The surface this antibody Fv covers consists of short helical stretches and adjoining loops of an ArnR1-like winged helix-turn-helix domain-containing protein from unclassified Nitrososphaerota. In the starting design, both antibody chains gather around a target tyrosine, while acidic residues meet a target lysine and arginine.

Target: MTKNRSRTEITIMMLESARAGATKTRMMYKASLSHGQLIRYMKYLQQNDLLTSEKGTQVYRPTEKGLRLLSVLNDLSKMVHNSKNYHMLEP

Starting design: VH: EVKLQESGGGLVQPGGSMKLSCVASGFTFSENFMSWVRQSPEKGLEWVAEILPKSDGSATHYAESVKGKFIISRDDSKSRLYLQMNSLRAEDTGIYYCVLYDAEVGLMAYWGQGTSVTVSS VL: DIQLTQSPAFMAASPGEKVTITCSVSSSVDDLEIHWYQQKSETSPKPWIYGTSNLASGVPVRFSGSGSGTSYSLTISSMEAEDAATYYCQQRHGTKVTFGGGTKLEIK

Backbone model:
């Protein structure tokens, strides 16, 4: 019984898992990703300046833009039932 | 050259305990993701447990079939991986492999020769 | 949990025959990757095909892997005696790792 999660839900789970720093593997585990999803979403988040690596390490953190996006998405989840196909987790 | 060598298997009675060991060389052990996989005629290959690198706090994860019975651990100073197996039952019988996981491609890249565990009255 | 079902469980092929082994996935997962391992009698499994279609080091080019969604396959374009072995597919989704039941391939 696997359902495809929205891009927004996966983005939230990955960014939340990386708040205090996380490797790619930790994000894959916390967000329950396949390896292919991990590669695609890492590329997506980095290209959109939502996630960045710490200099000289394999540890990733949300950027300031990424943290802002999390705040907005968490606020939207609390306001609402008018997001179609949208699944939100409490912070 | 990556080398993995398991030891500690043998015959054990139901309800007994056993500790497997794996000596690793040819790579920086503390920076690498390690797993145990077992094999039996009845169930084929079955992932058992994993332990993440030191940089991930050496976090552990287990198959449901062994959760609460088995404890994976590592000694990075000795490049050794361990599996403590408790409350053993006949269904735990099999060959246990030490595995180096390649996290960049998601592959169980190197396997030891295996150590045989038999749980029998 | 995602289950992998391999078919056939057993087959025999003559030298030169095309061989196809299938791995079916119980649920569709976006960007799922399937790995294949070869195991010969009395030896440990070896990586054979990874990331669905990439050959591991030393694997003959007569092997290929393909698939998407819920259906994946390993193909040998022309069977050779050394290809007789058991082949297992495997996937990971988060912390969940599962293997197929295996396909035993023999030479006729």
């Amino acid at each position: 019984m696997t359902k495809n999660r929205s891009r927004t839900e996966i983005t939230i789970m990955m960014l939340e898992s990386a708040r205090a720093g996380a490797t790619k593997t930790r994000m894959m585990y916390k967000a329950s990703l396949s390896h292919g999803q991990l590669i695609r979403y890492m590329k997506y988040l980095q290209q959109n300046d939502l996630l960045t690596s710490e200099k000289g390490t394999q540890v990733y953190r949300p950027t300031e833009k990424g943290l802002r996006l999390l705040s907005v998405l968490n606020d939207l989840s609390k306001m609402v039932h008018n997001s179609k196909n949208y699944h939100m987790l409490e912070p | 050259e990556v080398k993995l060598q398991e030891s500690g298997g043998g015959l054990v009675q139901p309800g007994g305990s056993m500790k497997l060991s794996c000596v690793a060389s040819g790579f920086t052990f503390s920076e690498n993701f390690m797993s145990w996989v077992r094999q039996s005629p009845e169930k084929g290959l079955e992932w058992v447990a994993e332990i993440l690198p030191k940089s991930d706090g050496s976090a552990t994860h287990y198959a449901e079939s062994v959760k609460g019975k088995f404890i994976i651990s590592r000694d990075d100073s000795k490049s050794r991986l361990y599996l403590q197996m408790n409350s053993l039952r006949a269904e735990d019988t099999g060959i246990y492999y030490c595995v180096l996981y390649d996290a960049e491609v998601g592959l169980m890249a190197y396997w030891g020769q295996g150590t045989s565990v038999t749980v029998s009255s | 949990d995602i289950q992998l079902t391999q078919s056939p469980a057993f087959m025999a092929a003559s030298p030169g025959e095309k061989v196809t082994i299938t791995c079916s996935v119980s649920s569709s997962v976006d960007d799922l990757e399937i790995h294949w391992y070869q195991q010969k009698s009395e030896t440990s499994p070896k990586p054979w095909i990874y990331g669905t279609s990439n050959l591991a080091s030393g694997v003959p080019v007569r092997f290929s892997g393909s698939g998407s969604g819920t259906s994946y396959s390993l193909t040998i374009s022309s069977m050779e005696a050394e290809d007789a072995a058991t082949y297992y597919c495997q996937q990971r989704h988060g912390t969940k790792v599962t293997f197929g039941g295996g396909t035993k391939l023999e030479i006729k």

Numbering is sequential along each chain. Nothing here is measured in a laboratory: the structures are predicted, and each outcome is judged by a computed score for the interface.

## Variant 1: CDR-H1 and CDR-L1

Heavy-chain F to L at position 33, with light-chain V to I at position 29, is predicted to be beneficial. The smaller leucine gives up most of the ring's packing on target T25 and Y29, and isoleucine, like valine, only grazes target S34 and Q37. The benefit may be indirect: heavy-chain D56 now lies against target R26, and heavy-chain A103 gains a backbone hydrogen bond to target H35. Both substitutions are carried forward.

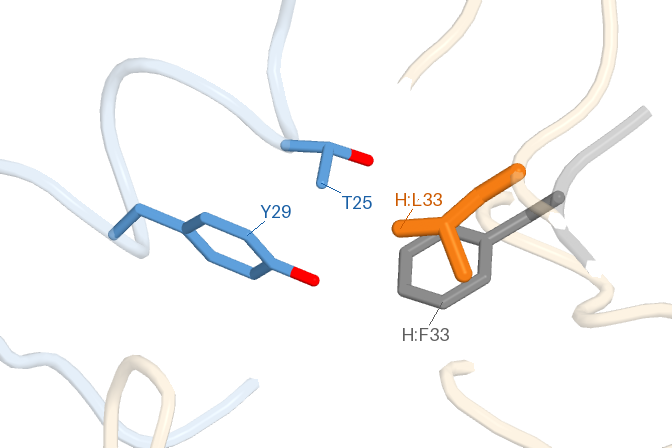
Heavy-chain F to L at position 33 beside target T25 and Y29, with the old side chain gray, the new one orange and target residues blue. In every panel, a dashed line is a polar contact in that particular model; some don't hold up in repeat predictions, and the text doesn't count them.

## Variant 2: CDR-H3 and CDR-L1

Heavy-chain E to V at position 104, with light-chain D to M at position 31, is far inferior by the score to the best design so far. The two acids form salt bridges with target K24 and R40, respectively, which nonpolar replacements cannot supply. That loss is a likely cause, although the variant cannot be placed reliably on the target.

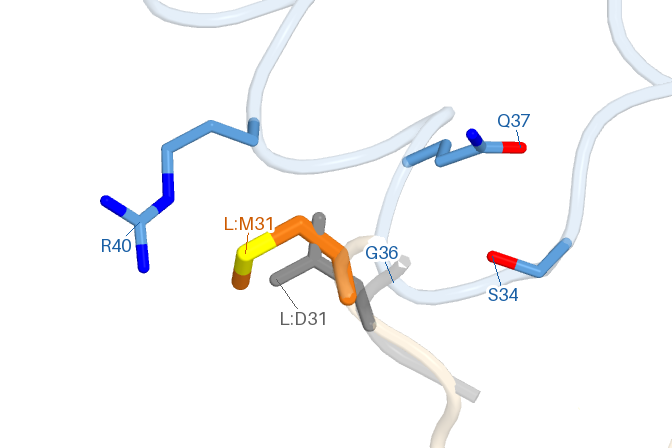
Light-chain D to M at position 31, with target S34, G36, Q37 and R40.

## Variant 3: CDR-H2 and CDR-H3

The heavy-chain substitutions E to V at position 50 and E to Q at position 104 are computed to be strongly unfavorable. No dependable pose emerges. Valine cannot replace glutamate's hydrogen bond to target Y29, and glutamine lacks the charge for the salt bridge with target K24. Either loss could be responsible.

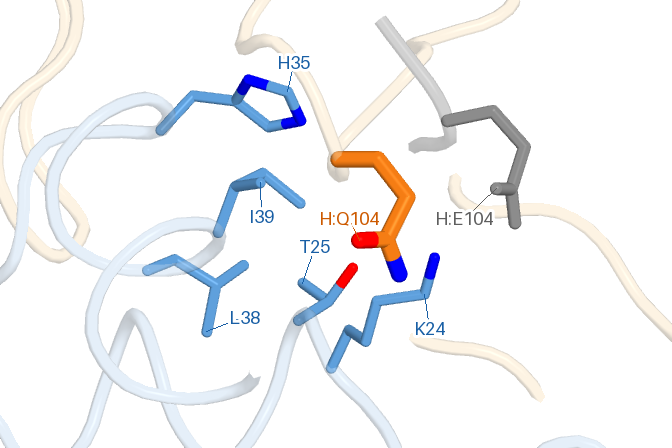
Heavy-chain E to Q at position 104, laid onto the earlier pose near target K24 and H35.

## Variant 4: CDR-L1 and CDR-L3

Light-chain D to E at position 30 and T to I at position 95 give a variant that is far superior by the score. Glutamate, one methylene longer, keeps aspartate's contacts with target S34 and Q37 and adds a hydrogen bond to Q37 and a salt bridge with target R40. Isoleucine rests on target Y29 as threonine does, but offers the ring more nonpolar surface. Either may contribute, and both are kept.

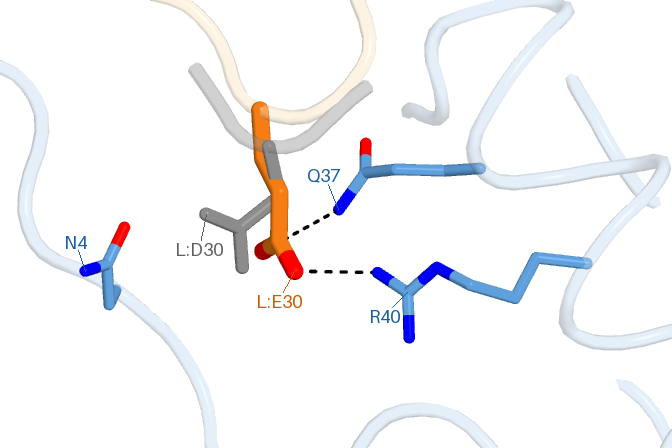
Light-chain D to E at position 30, with target N4, Q37 and R40.

## Variant 5: CDR-H2 and CDR-H3

Three heavy-chain substitutions, L to F at position 52, G to R at position 57 and E to D at position 104, are together computed to be favorable. Where leucine covers only target Y29, the broader phenylalanine also reaches T25 and R26. Aspartate preserves the bonds to target K24 and H35, and arginine finds no lasting partner. Heavy-chain H61 gains a hydrogen bond to target R26, and heavy-chain Y101 settles against target T25. This wider coverage plausibly explains the gain, and the variant becomes the best design so far.

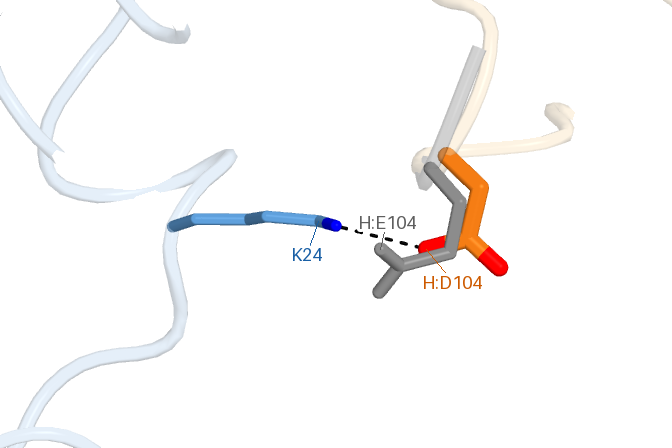
Heavy-chain E to D at position 104, with target K24.

## Variant 6: CDR-L1 and CDR-L3

Light-chain E to D at position 30 and H to F at position 93 are predicted to be neutral together. The shorter acid loses the hydrogen bond to target Q37 and the bridge to R40. Phenylalanine keeps histidine's packing on target S32, L33 and S34, but not its hydrogen bond to the S32 backbone. The contacts do not explain why these losses are tolerated, and neither substitution is kept.

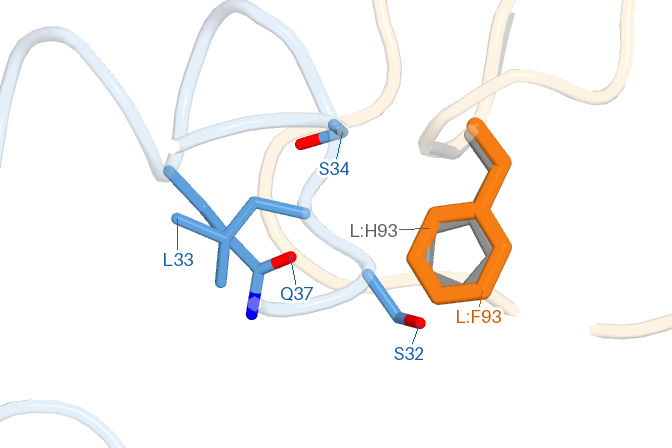
Light-chain H to F at position 93, with target S32, L33, S34 and Q37.

## Variant 7: CDR-L3

With light-chain H to F at position 93 and I to L at position 95, the design is about equal by the score. The new ring again covers target S32 to S34, and leucine takes over the contact with target Y29. Similar bulk seems sufficient at both positions, and the best design so far stands.

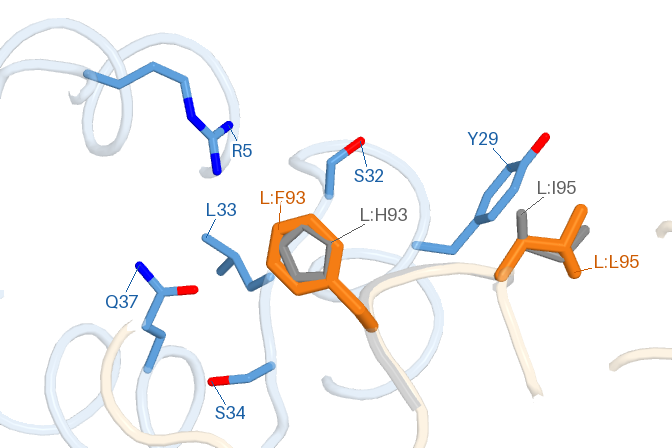
Light-chain H to F at position 93 and I to L at position 95, with target Y29 and S32 to S34.

## Variant 8: CDR-L1 and CDR-L3

Pairing light-chain E to D at position 30 with R to H at position 92 is predicted to be strongly deleterious. The binder shifts: histidine meets target H35 instead of M28, and aspartate holds target R40 but leaves S34 and Q37. Heavy-chain contacts with target T23, R26 and Q58 are also lost, suggesting a cost spread across the interface.

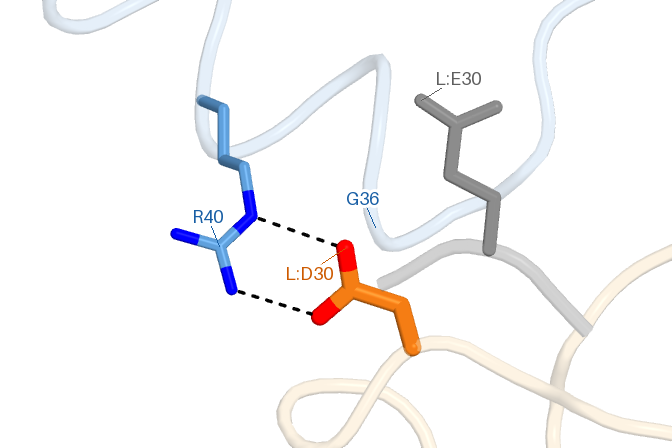
Light-chain E to D at position 30 near target G36 and R40, with the old binder laid onto the new pose.

## Variant 9: CDR-H3

Heavy-chain Y to F at position 101 and A to S at position 103 make the design inferior by the score. The ring stays on target T25 without its hydroxyl, but serine lacks alanine's backbone hydrogen bond to target H35. Since serine has the same backbone groups, a small displacement of the loop may be responsible.

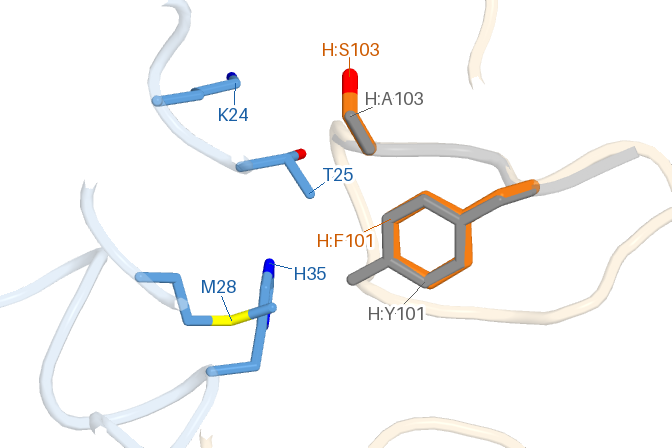
Heavy-chain Y to F at position 101 and A to S at position 103, with target K24, T25, M28 and H35.

## Variant 10: CDR-H3 and CDR-L1

Heavy-chain A to L at position 103, with light-chain L to R at position 32, is computed to be highly unfavorable. Alanine sits close enough to bond to target H35 through its backbone, while the original light-chain leucine skims target S34. Larger residues may crowd these sites, but there is no trustworthy pose to confirm it.

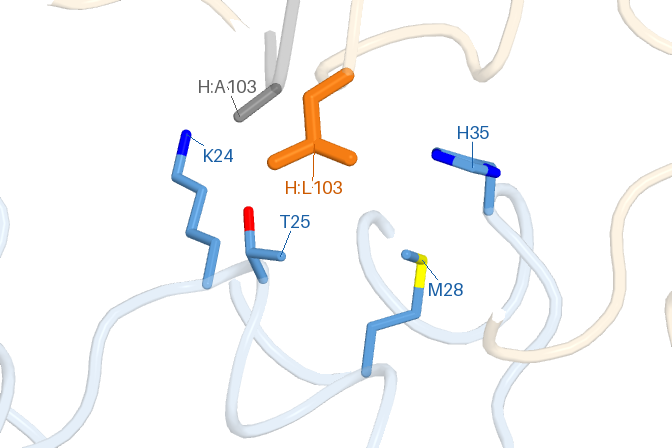
Heavy-chain A to L at position 103, with target K24, T25, M28 and H35.

## Variant 11: CDR-L1

The variant with light-chain E to D at position 30 and D to K at position 31 is far inferior by the score. Both original acids pair with target R40. Shortening one and reversing the other's charge probably trades attraction for repulsion, though the new pose is too uncertain to interpret.

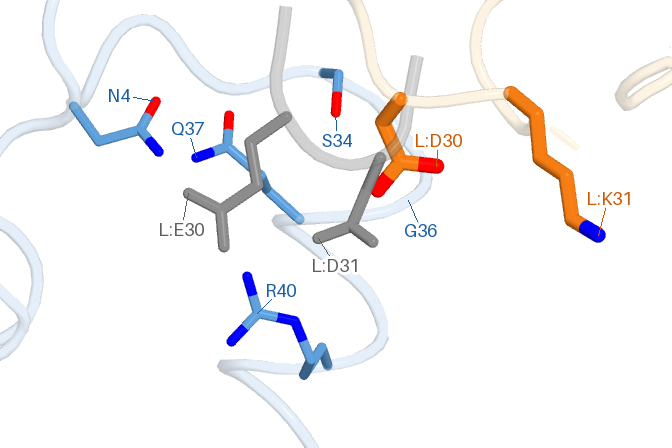
Light-chain E to D at position 30 and D to K at position 31, laid onto the earlier pose near target S34, Q37 and R40.

## Variant 12: CDR-H3

Heavy-chain Y to F at position 101 and V to T at position 105 are predicted to be strongly deleterious. The ring loses its close packing on target T25, while threonine, like valine, hardly reaches target H35. Contacts elsewhere with target R26, S32 and Q37 also lapse, so these modest changes may alter how both chains sit.

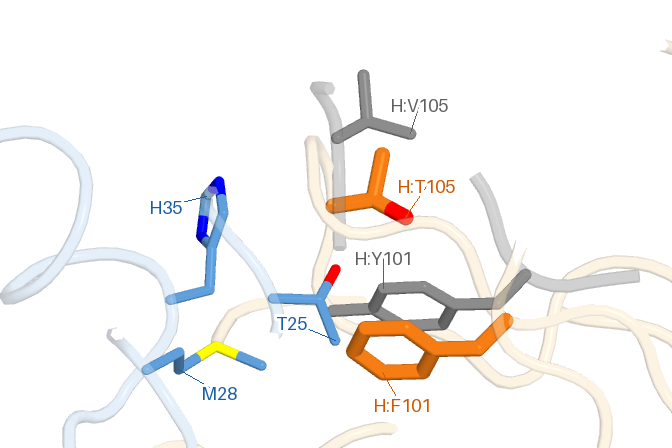
Heavy-chain Y to F at position 101 and V to T at position 105, with target T25, M28 and H35.

## Variant 13: CDR-H2 and CDR-H3

Heavy-chain F to L at position 52 and V to K at position 105 are computed to make little difference. Leucine retains target Y29 but relinquishes T25 and R26, and lysine stays as peripheral to target H35 as valine. Renewed packing of heavy-chain E50 on target Y29 may partly compensate. Neither substitution is adopted.

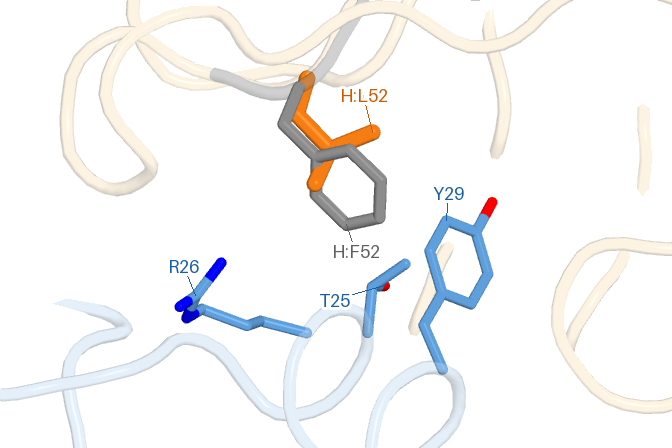
Heavy-chain F to L at position 52, with target T25, R26 and Y29.

## Variant 14: CDR-L3

Light-chain R to H at position 92, H to F at position 93 and I to L at position 95 are jointly predicted to be neutral. Here histidine keeps arginine's contact with target M28, and phenylalanine still covers target S32 to S34. Leucine extends from target Y29 to T25 and M28, perhaps offsetting lost hydrogen bonds to target R26, S32 and H35. The best design so far is unchanged.

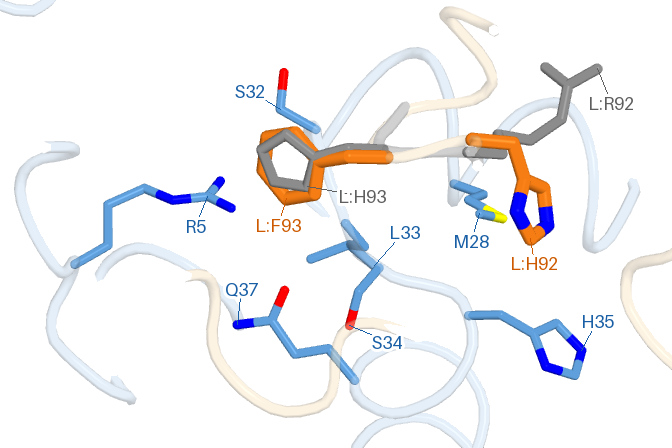
Light-chain R to H at position 92 and H to F at position 93, with target M28 and S32 to H35.

## Variant 15: CDR-H2 and CDR-L1

Heavy-chain F to L at position 52, with light-chain E to D at position 30, is computed to be strongly unfavorable. Leucine loses target T25 and R26, and aspartate loses the hydrogen bond to target Q37 and the bridge to R40. Each substitution also appears in a neutral variant, so the interface may absorb one loss but not both.

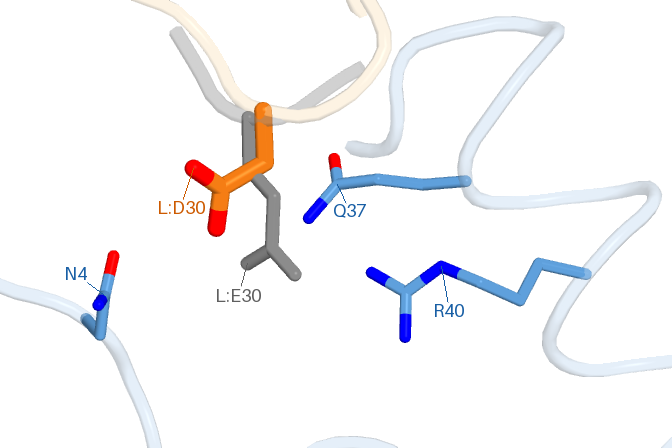
Light-chain E to D at position 30, with target N4, Q37 and R40.

## Variant 16: CDR-H3

Heavy-chain Y to F at position 101 and M to L at position 108 are predicted to be deleterious. The ring remains on target T25, and neither residue at position 108 makes a steady target contact. Heavy-chain A103, however, loses its backbone hydrogen bond to target H35, which suggests a change in loop shape.

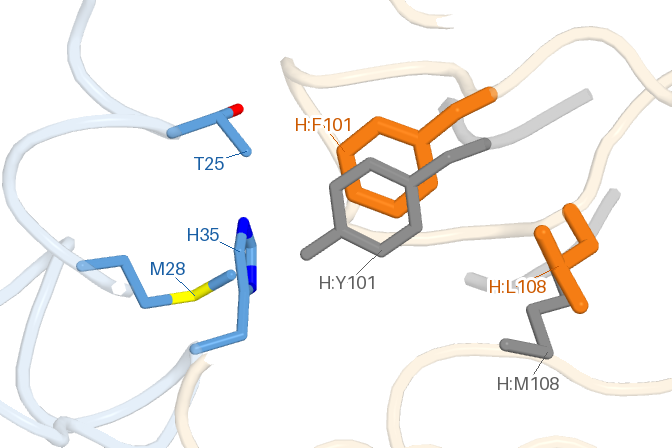
Heavy-chain Y to F at position 101 and M to L at position 108, with target T25, M28 and H35.

## What the target wants

Variant 5 is the best design overall and is far superior to the start by the score. It carries heavy-chain L33, F52, R57 and D104, and light-chain I29, E30 and I95.

Final design: VH: EVKLQESGGGLVQPGGSMKLSCVASGFTFSENLMSWVRQSPEKGLEWVAEIFPKSDRSATHYAESVKGKFIISRDDSKSRLYLQMNSLRAEDTGIYYCVLYDADVGLMAYWGQGTSVTVSS VL: DIQLTQSPAFMAASPGEKVTITCSVSSSIEDLEIHWYQQKSETSPKPWIYGTSNLASGVPVRFSGSGSGTSYSLTISSMEAEDAATYYCQQRHGIKVTFGGGTKLEIK

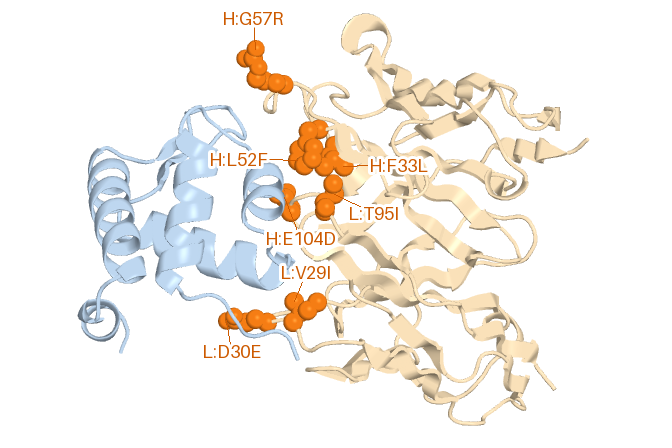
The final complex, with the target pale blue, the binder pale orange and side chains that differ from the start as orange spheres.

The predictions favor acids opposite the target's basic residues: aspartate or glutamate at heavy-chain 104 for K24, and light-chain D31 with the longer E30 for R40. They also favor broad packing over target T25, R26 and Y29, supplied by heavy-chain F52 and Y101 and by isoleucine or leucine at light-chain 95. Light-chain 93 accepts histidine or phenylalanine against the target loop from S32 to S34.

Target H35 is held by backbone hydrogen bonds from CDR-H3, where the predictions favor a small alanine at heavy-chain 103 and tyrosine at 101. Every variant with phenylalanine at 101 is inferior by the score, although no substitution is tested alone. The changes to avoid, by these predictions, are neutralizing or reversing the interface acids, enlarging heavy-chain 103, removing the hydroxyl at heavy-chain 101, and shrinking heavy-chain 52 and light-chain 30 together.